Interviewer: Which surface of the target does the binder cover?

Designer: A mostly helical patch on a phosphohydrolase from Novosphingobium, where nonpolar side chains lie among a few charged ones. The 75-residue minibinder meets it with its third and fourth helices and the loop between them. Every structure and binding effect here is a model prediction, not an experimental finding.

Interviewer: The target sequence is: MIVERHGEPHRHYHTLRHIDLMLRQIPKDTAFSREMIAATLFHDIVYDPTRSDNEDLSLEIFLSVADLLAPGTPLDRALVSDMILATKSHHFRGQDMPRDVAIDILLKADLSILWQPDAQIYAWYAQGVRQEYAFVPEAQFRVARTRILTALRDDLVASGQLTPDQTEALRRNTEWELG

The starting binder is: MPQEEFKARLKKIYKLFMRDPEEFSKQLLAFGENPELNEEQKTALRITFIFGNFFDDKEEAKAFLRALVGPEYLD

Predicted starting complex, target first:
Amino acid sequence: MIVERHGEPHRHYHTLRHIDLMLRQIPKDTAFSREMIAATLFHDIVYDPTRSDNEDLSLEIFLSVADLLAPGTPLDRALVSDMILATKSHHFRGQDMPRDVAIDILLKADLSILWQPDAQIYAWYAQGVRQEYAFVPEAQFRVARTRILTALRDDLVASGQLTPDQTEALRRNTEWELG
Amino acid sequence: MPQEEFKARLKKIYKLFMRDPEEFSKQLLAFGENPELNEEQKTALRITFIFGNFFDDKEEAKAFLRALVGPEYLD
């Protein structure tokens, strides 16, 4: 299911590589690690760049198989649902409750490509997104991409979620892409 | 590596998961070093290795692996 869906030919960034990069950011020994893993696996399982409801459709697929994923101790489905839907807007909770911390860890993992220290990996991401939106003319894509990426950068800087090194990498990568 | 060959080799390794998890991990790592793998194939093996080692409960690990690759690999 997950491998097959993430191998769809229209995917260039939203592939298994994106999932792998996120999983590397998920701590194994924290509260809700299992929920973060599930959300990571399912949050982009539906990805159609022409749609605005991919996260809602991805959530439906998770819920259809949720009982099969944890035959012993059930997953917190409400938390996994909140995590998947949160990847739509990337609005950080910014609170100390363990469930809110877990959502913010997932969101940071999902956005972590933006402060990738390896410029070739960032270029792969940027080119992949362009290829996924190949149906959009270049001038229109550049306007929308500039707006979206500038907003993400500014929100991340204001969020307090990033270290100084991550902030520097974020600025370098966004300046390179928008430059 | 041709995708049919990749799937066939991976299926043989997955049959070990419940019976001999240590041999599963060993063979998965050895397969990951094969120079004929493309990047997508290497990524699929890395995720598989993470799940094989992430969960202490092997039935839970099997459940996530079924969602990851499909039941035909594990049954």

Each round is compared with the parent sequence, meaning the best design so far. How does A63V/L68V fare?

Designer: Computed binding goes down sharply. In the parent's fourth helix, Ala63 rests against target Leu69, while binder Leu68 lies against target Ile2 and Val3 and makes backbone hydrogen bonds with both. The variant has no reliable predicted placement. Valine branches close to the backbone and may fit this helix poorly, but neither substitution can be blamed alone.

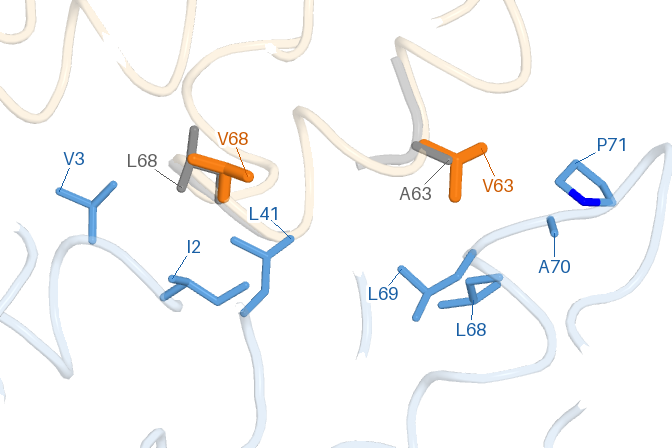
A63V/L68V near target Ile2, Val3 and Leu69, with old side chains gray, new ones orange and target residues blue. Only one of the repeated predictions is pictured each time, with dashes for its possible hydrogen bonds; the text goes by what most predictions agree on, which may be fewer bonds.

Interviewer: What about E60L/A67K?

Designer: It scores far below the parent sequence. On the fourth helix, binder Glu60 forms a salt bridge with target Arg34, and the backbone of Ala67 hydrogen-bonds to target Ile2. Leucine cannot keep the charge pair, and lysine brings a charge toward nonpolar surface. Either could matter, though the variant's position is too uncertain to tell.

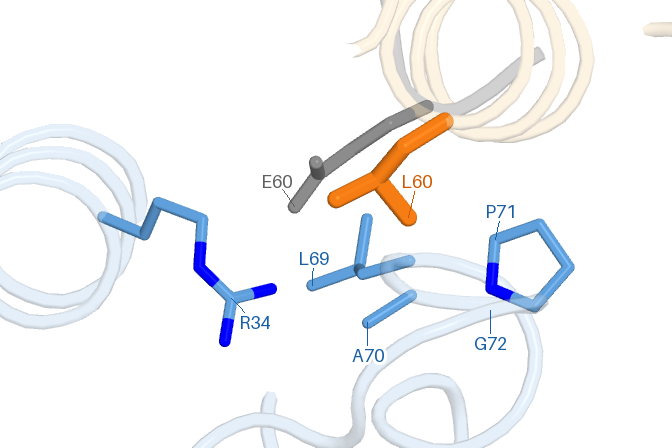
E60L, overlaid on the parent's pose, near target Arg34 and Leu69.

Interviewer: And R46Y/F64M?

Designer: This is expected to be a much weaker binder. Arg46, in the binder's third helix, pairs with target Asp20. Phe64, in the fourth, nestles among target Ile37, Ala38, Leu41 and Leu69. Tyrosine removes a charge, and flexible methionine may fill that hollow less well than a ring, but there is no dependable structure to confirm either effect.

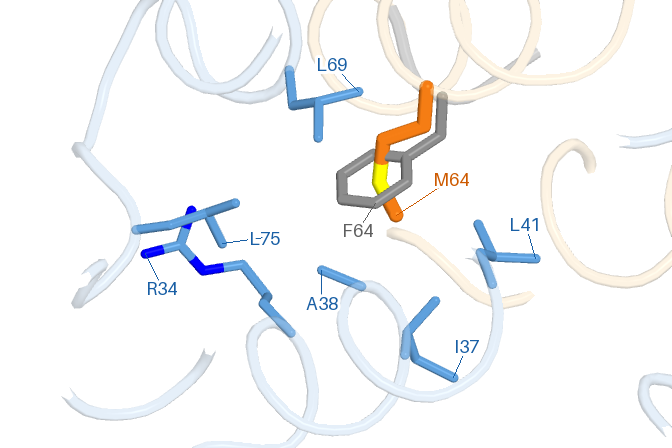
F64M, superimposed on the parent's pose, among target Ile37, Ala38, Leu41 and Leu69.

Interviewer: What happens with F64M/A67Y?

Designer: It is predicted to bind worse, and again the new contacts are uncertain. The binder gives up the Phe64 ring and gains a bulky one where little Ala67 sits beside target Ile2. Both variants containing Met64 fall behind, which casts suspicion on it, but each carries another substitution.

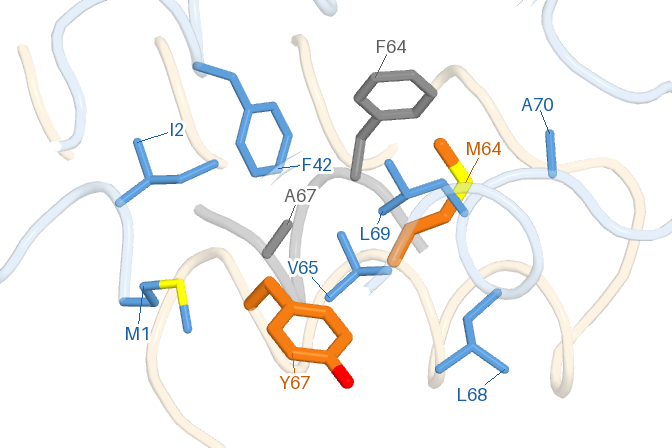
F64M/A67Y with target Met1, Ile2, Phe42 and Leu69.

Interviewer: How does E60K/F64V compare?

Designer: It is predicted to weaken binding greatly. Lysine puts a positive charge where the binder's glutamate pairs with target Arg34, and valine has much less reach toward target Ile37 and Leu41 than phenylalanine. Repulsion and an unfilled hollow are plausible causes, although no trustworthy arrangement of the complex emerges.

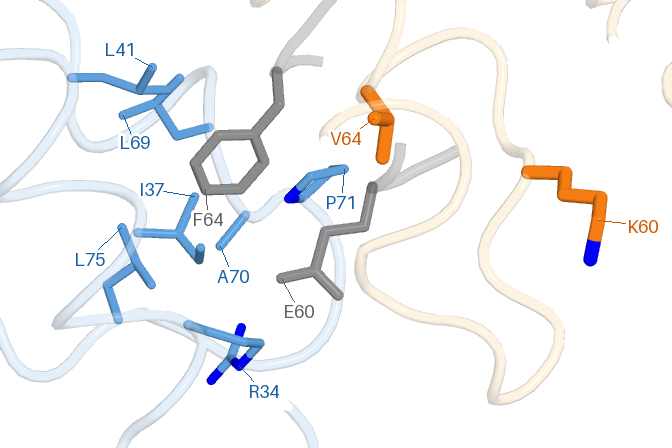
E60K/F64V, laid onto the parent's pose, near target Arg34, Ile37 and Leu41.

Interviewer: What does T43V do?

Designer: Computed binding is essentially unchanged. Threonine and valine at this third-helix position both lean on target Leu16 and Asp20. They have similar shapes, so the threonine hydroxyl appears to add little. The starting design remains the parent sequence.

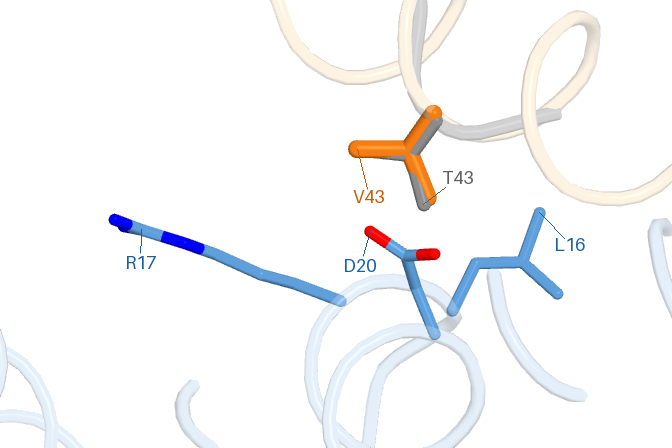
T43V beside target Leu16, Arg17 and Asp20.

Interviewer: And I50F?

Designer: Computed binding goes up by a large margin. Ile50, in the binder's third helix, only grazes target Asp20, whereas phenylalanine settles against target Leu23 and Ile37. The larger ring probably buries nonpolar surface that isoleucine cannot reach, extending the patch already covered by binder Ile47 and Phe51. I50F is carried forward.

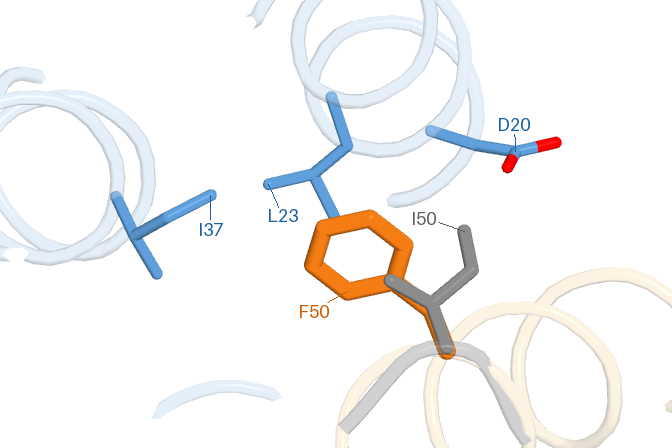
I50F with target Asp20, Leu23 and Ile37.

Interviewer: What comes of A44N?

Designer: The variant is predicted to bind better, so Asn44 joins Phe50 in the parent sequence. Alanine at this third-helix site just brushes target Leu16, and asparagine brushes both Leu16 and Val3. Such faint contacts do not explain the gain.

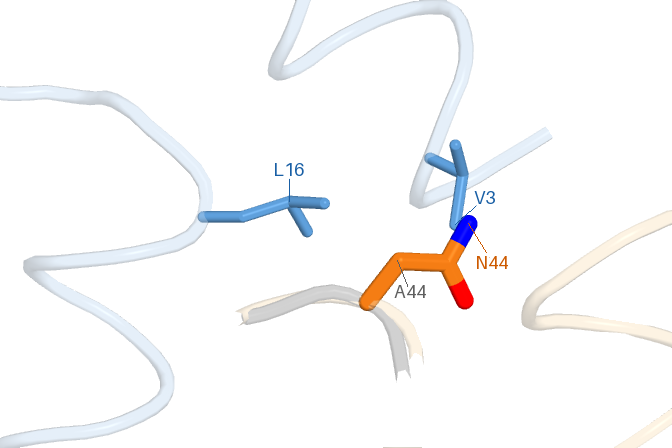
A44N near target Val3 and Leu16.

Interviewer: How about R46N?

Designer: It scores about level with the parent sequence and is not kept. Binder Arg46 makes a salt bridge to target Asp20, but also sits close to the positive charge of target Arg24. Asparagine hardly reaches either, while binder Thr43 picks up contact with target Arg17. Losing an attraction and a repulsion together may roughly cancel out.

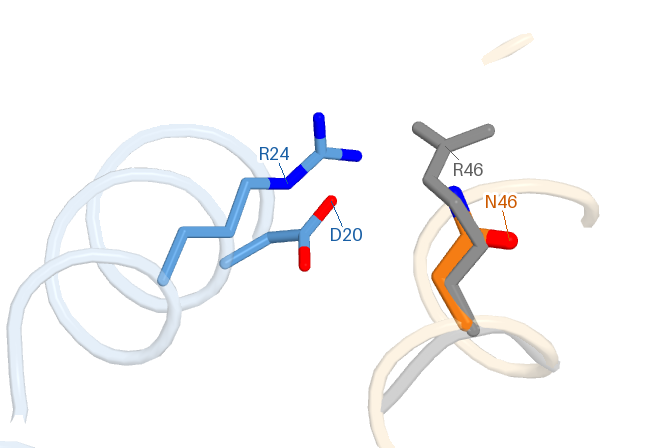
R46N beside target Asp20 and Arg24.

Interviewer: What is the result for F55D?

Designer: It is predicted to bind far worse. Phe55, in the binder's connecting loop, lies against target Arg34. Aspartate might seem a natural partner for arginine, yet it makes only glancing contact and no salt bridge. Binder Phe64 also loses its contact with target Ile37. The ring's broad surface seems to matter here, perhaps partly by supporting the neighbouring packing.

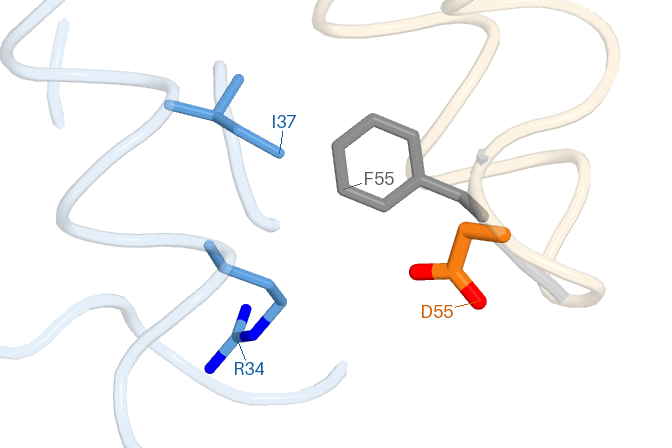
F55D with target Arg34 and Ile37.

Interviewer: And E59D?

Designer: Computed binding holds steady, and the parent sequence stays. Either acid at this fourth-helix position only skims target Pro71, so shortening the side chain probably changes little at the interface.

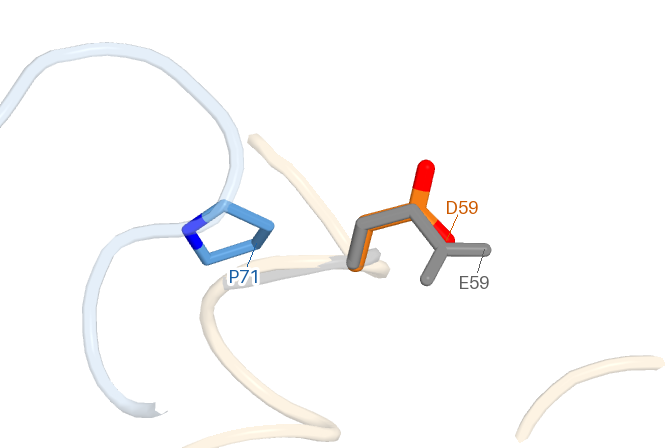
E59D next to target Pro71.

Interviewer: How does the round with R46G/L68S turn out?

Designer: That pair scores far below the parent sequence. Binder Gly46 has no lasting contact with the target, so the bridge to Asp20 is gone. Ser68 keeps the backbone hydrogen bond to target Val3 but loses leucine's packing against Ile2 and Val3, and binder Ile47 loses contact with target Ile19. Since R46N sheds the same bridge without a clear cost, likelier causes are the lost nonpolar packing or glycine loosening the third helix. This round cannot separate them.

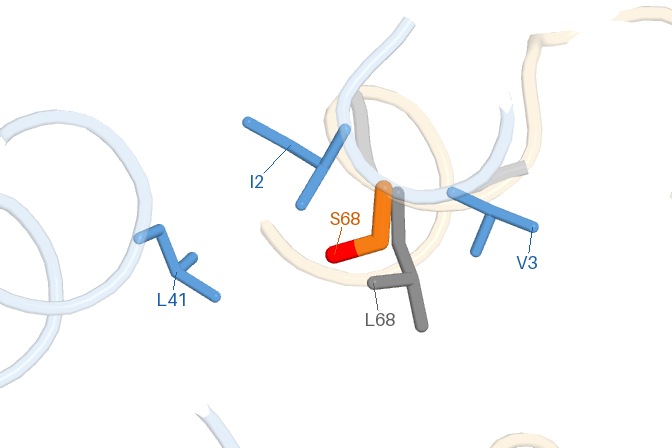
L68S near target Ile2, Val3 and Leu41.

Interviewer: What about L68I?

Designer: It is expected to bind about as well as the parent sequence, which keeps its leucine. Isoleucine preserves the backbone bond to target Val3 and the contact with Ile2, while trading side-chain contact with Val3 for target Leu41. This suggests that a nonpolar side chain of leucine's size suffices. Isoleucine also branches near the backbone, so branching at this position is unlikely by itself to explain the A63V/L68V result.

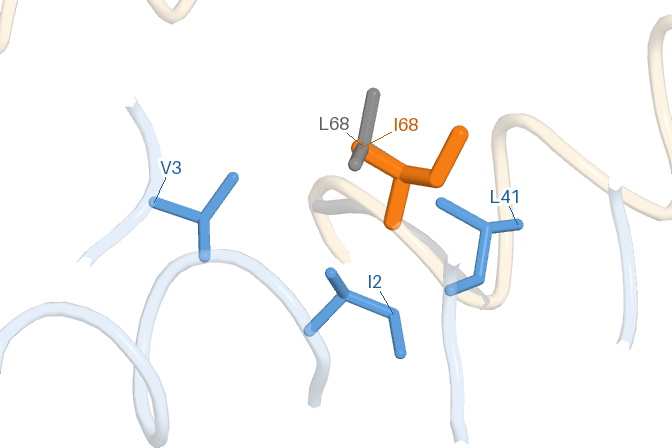
L68I with target Ile2, Val3 and Leu41.

Interviewer: What does F51L/A67V give?

Designer: It is predicted to strengthen binding, and both substitutions are carried forward. In the binder's third helix, Phe51 touches target Leu23, Ile37 and Leu41. Leucine retains only Leu41, though binder Phe50 still covers the others. In the fourth helix, Val67 keeps the backbone bond to target Ile2, adds one to Met1, and fits against target Phe42 and Leu69. Those additions could account for the gain, but neither substitution appears alone, so the credit belongs to the pair.

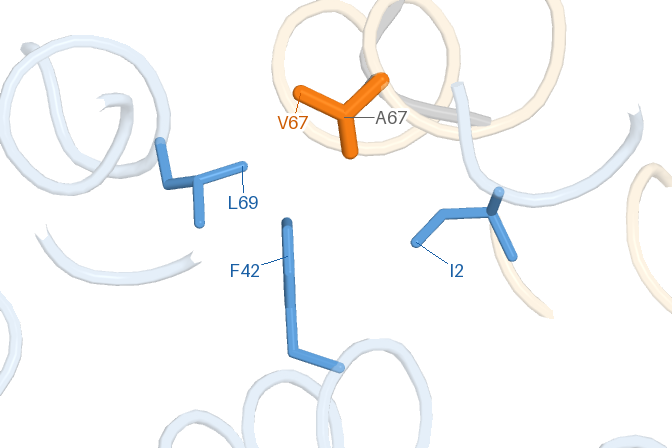
A67V among target Ile2, Phe42 and Leu69.

Interviewer: And E40D/F54W?

Designer: Computed binding stays about the same, so neither is adopted. Binder Glu40, in the third helix, lightly touches target Gly7 and Leu16, and aspartate only Leu16. In the loop, Trp54 keeps phenylalanine's contacts with target Lys28 and Ile37, including the backbone hydrogen bond to Lys28. It gains target Ile26 and Pro27 but gives up Ser33, and binder Asn53 loses its own bond to Lys28. The gains and losses may offset each other.

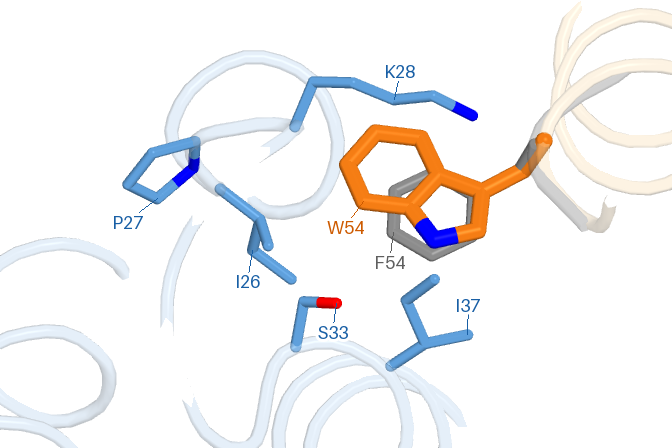
F54W with target Ile26, Pro27, Lys28, Ser33 and Ile37.

Interviewer: Which design is best overall?

Designer: The one carrying A44N/I50F/F51L/A67V, which is expected to be a much stronger binder than the start and has a confidently predicted interface. Its sequence is: MPQEEFKARLKKIYKLFMRDPEEFSKQLLAFGENPELNEEQKTNLRITFFLGNFFDDKEEAKAFLRVLVGPEYLD

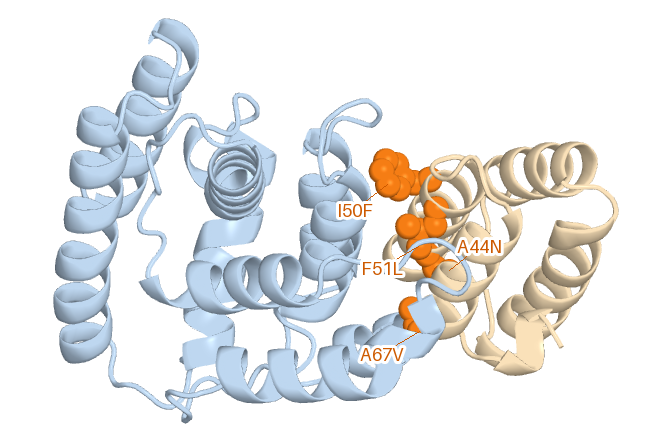
The whole final complex, with the target pale blue, the binder pale orange and the side chains that differ from the start as orange spheres.

Interviewer: So what does this target want from a binder?

Designer: The predictions favor broad nonpolar coverage of target Leu23, Ile37, Leu41 and Leu69, supplied by binder Ile47, Phe50, Leu51, Phe64 and Val67. The clearest single-substitution evidence supports aromatic rings at binder position 50 and at position 55, against target Arg34. Leucine or isoleucine suits binder position 68, where backbone hydrogen bonds from positions 67 and 68 hold the start of the target chain. Leu51 and Val67 are favored together, and Asn44 is favored without an evident structural reason. Position 54 appears to accept phenylalanine or tryptophan, and positions 43, 46 and 59 tolerate valine, asparagine and aspartate, respectively.

The predictions argue against replacing binder Phe55 with aspartate. More tentatively, because the substitutions come in pairs, they favor keeping Phe64 and the salt bridge from Glu60 to target Arg34, and avoiding glycine at binder position 46, lysine or tyrosine at 67, and smaller side chains at 68.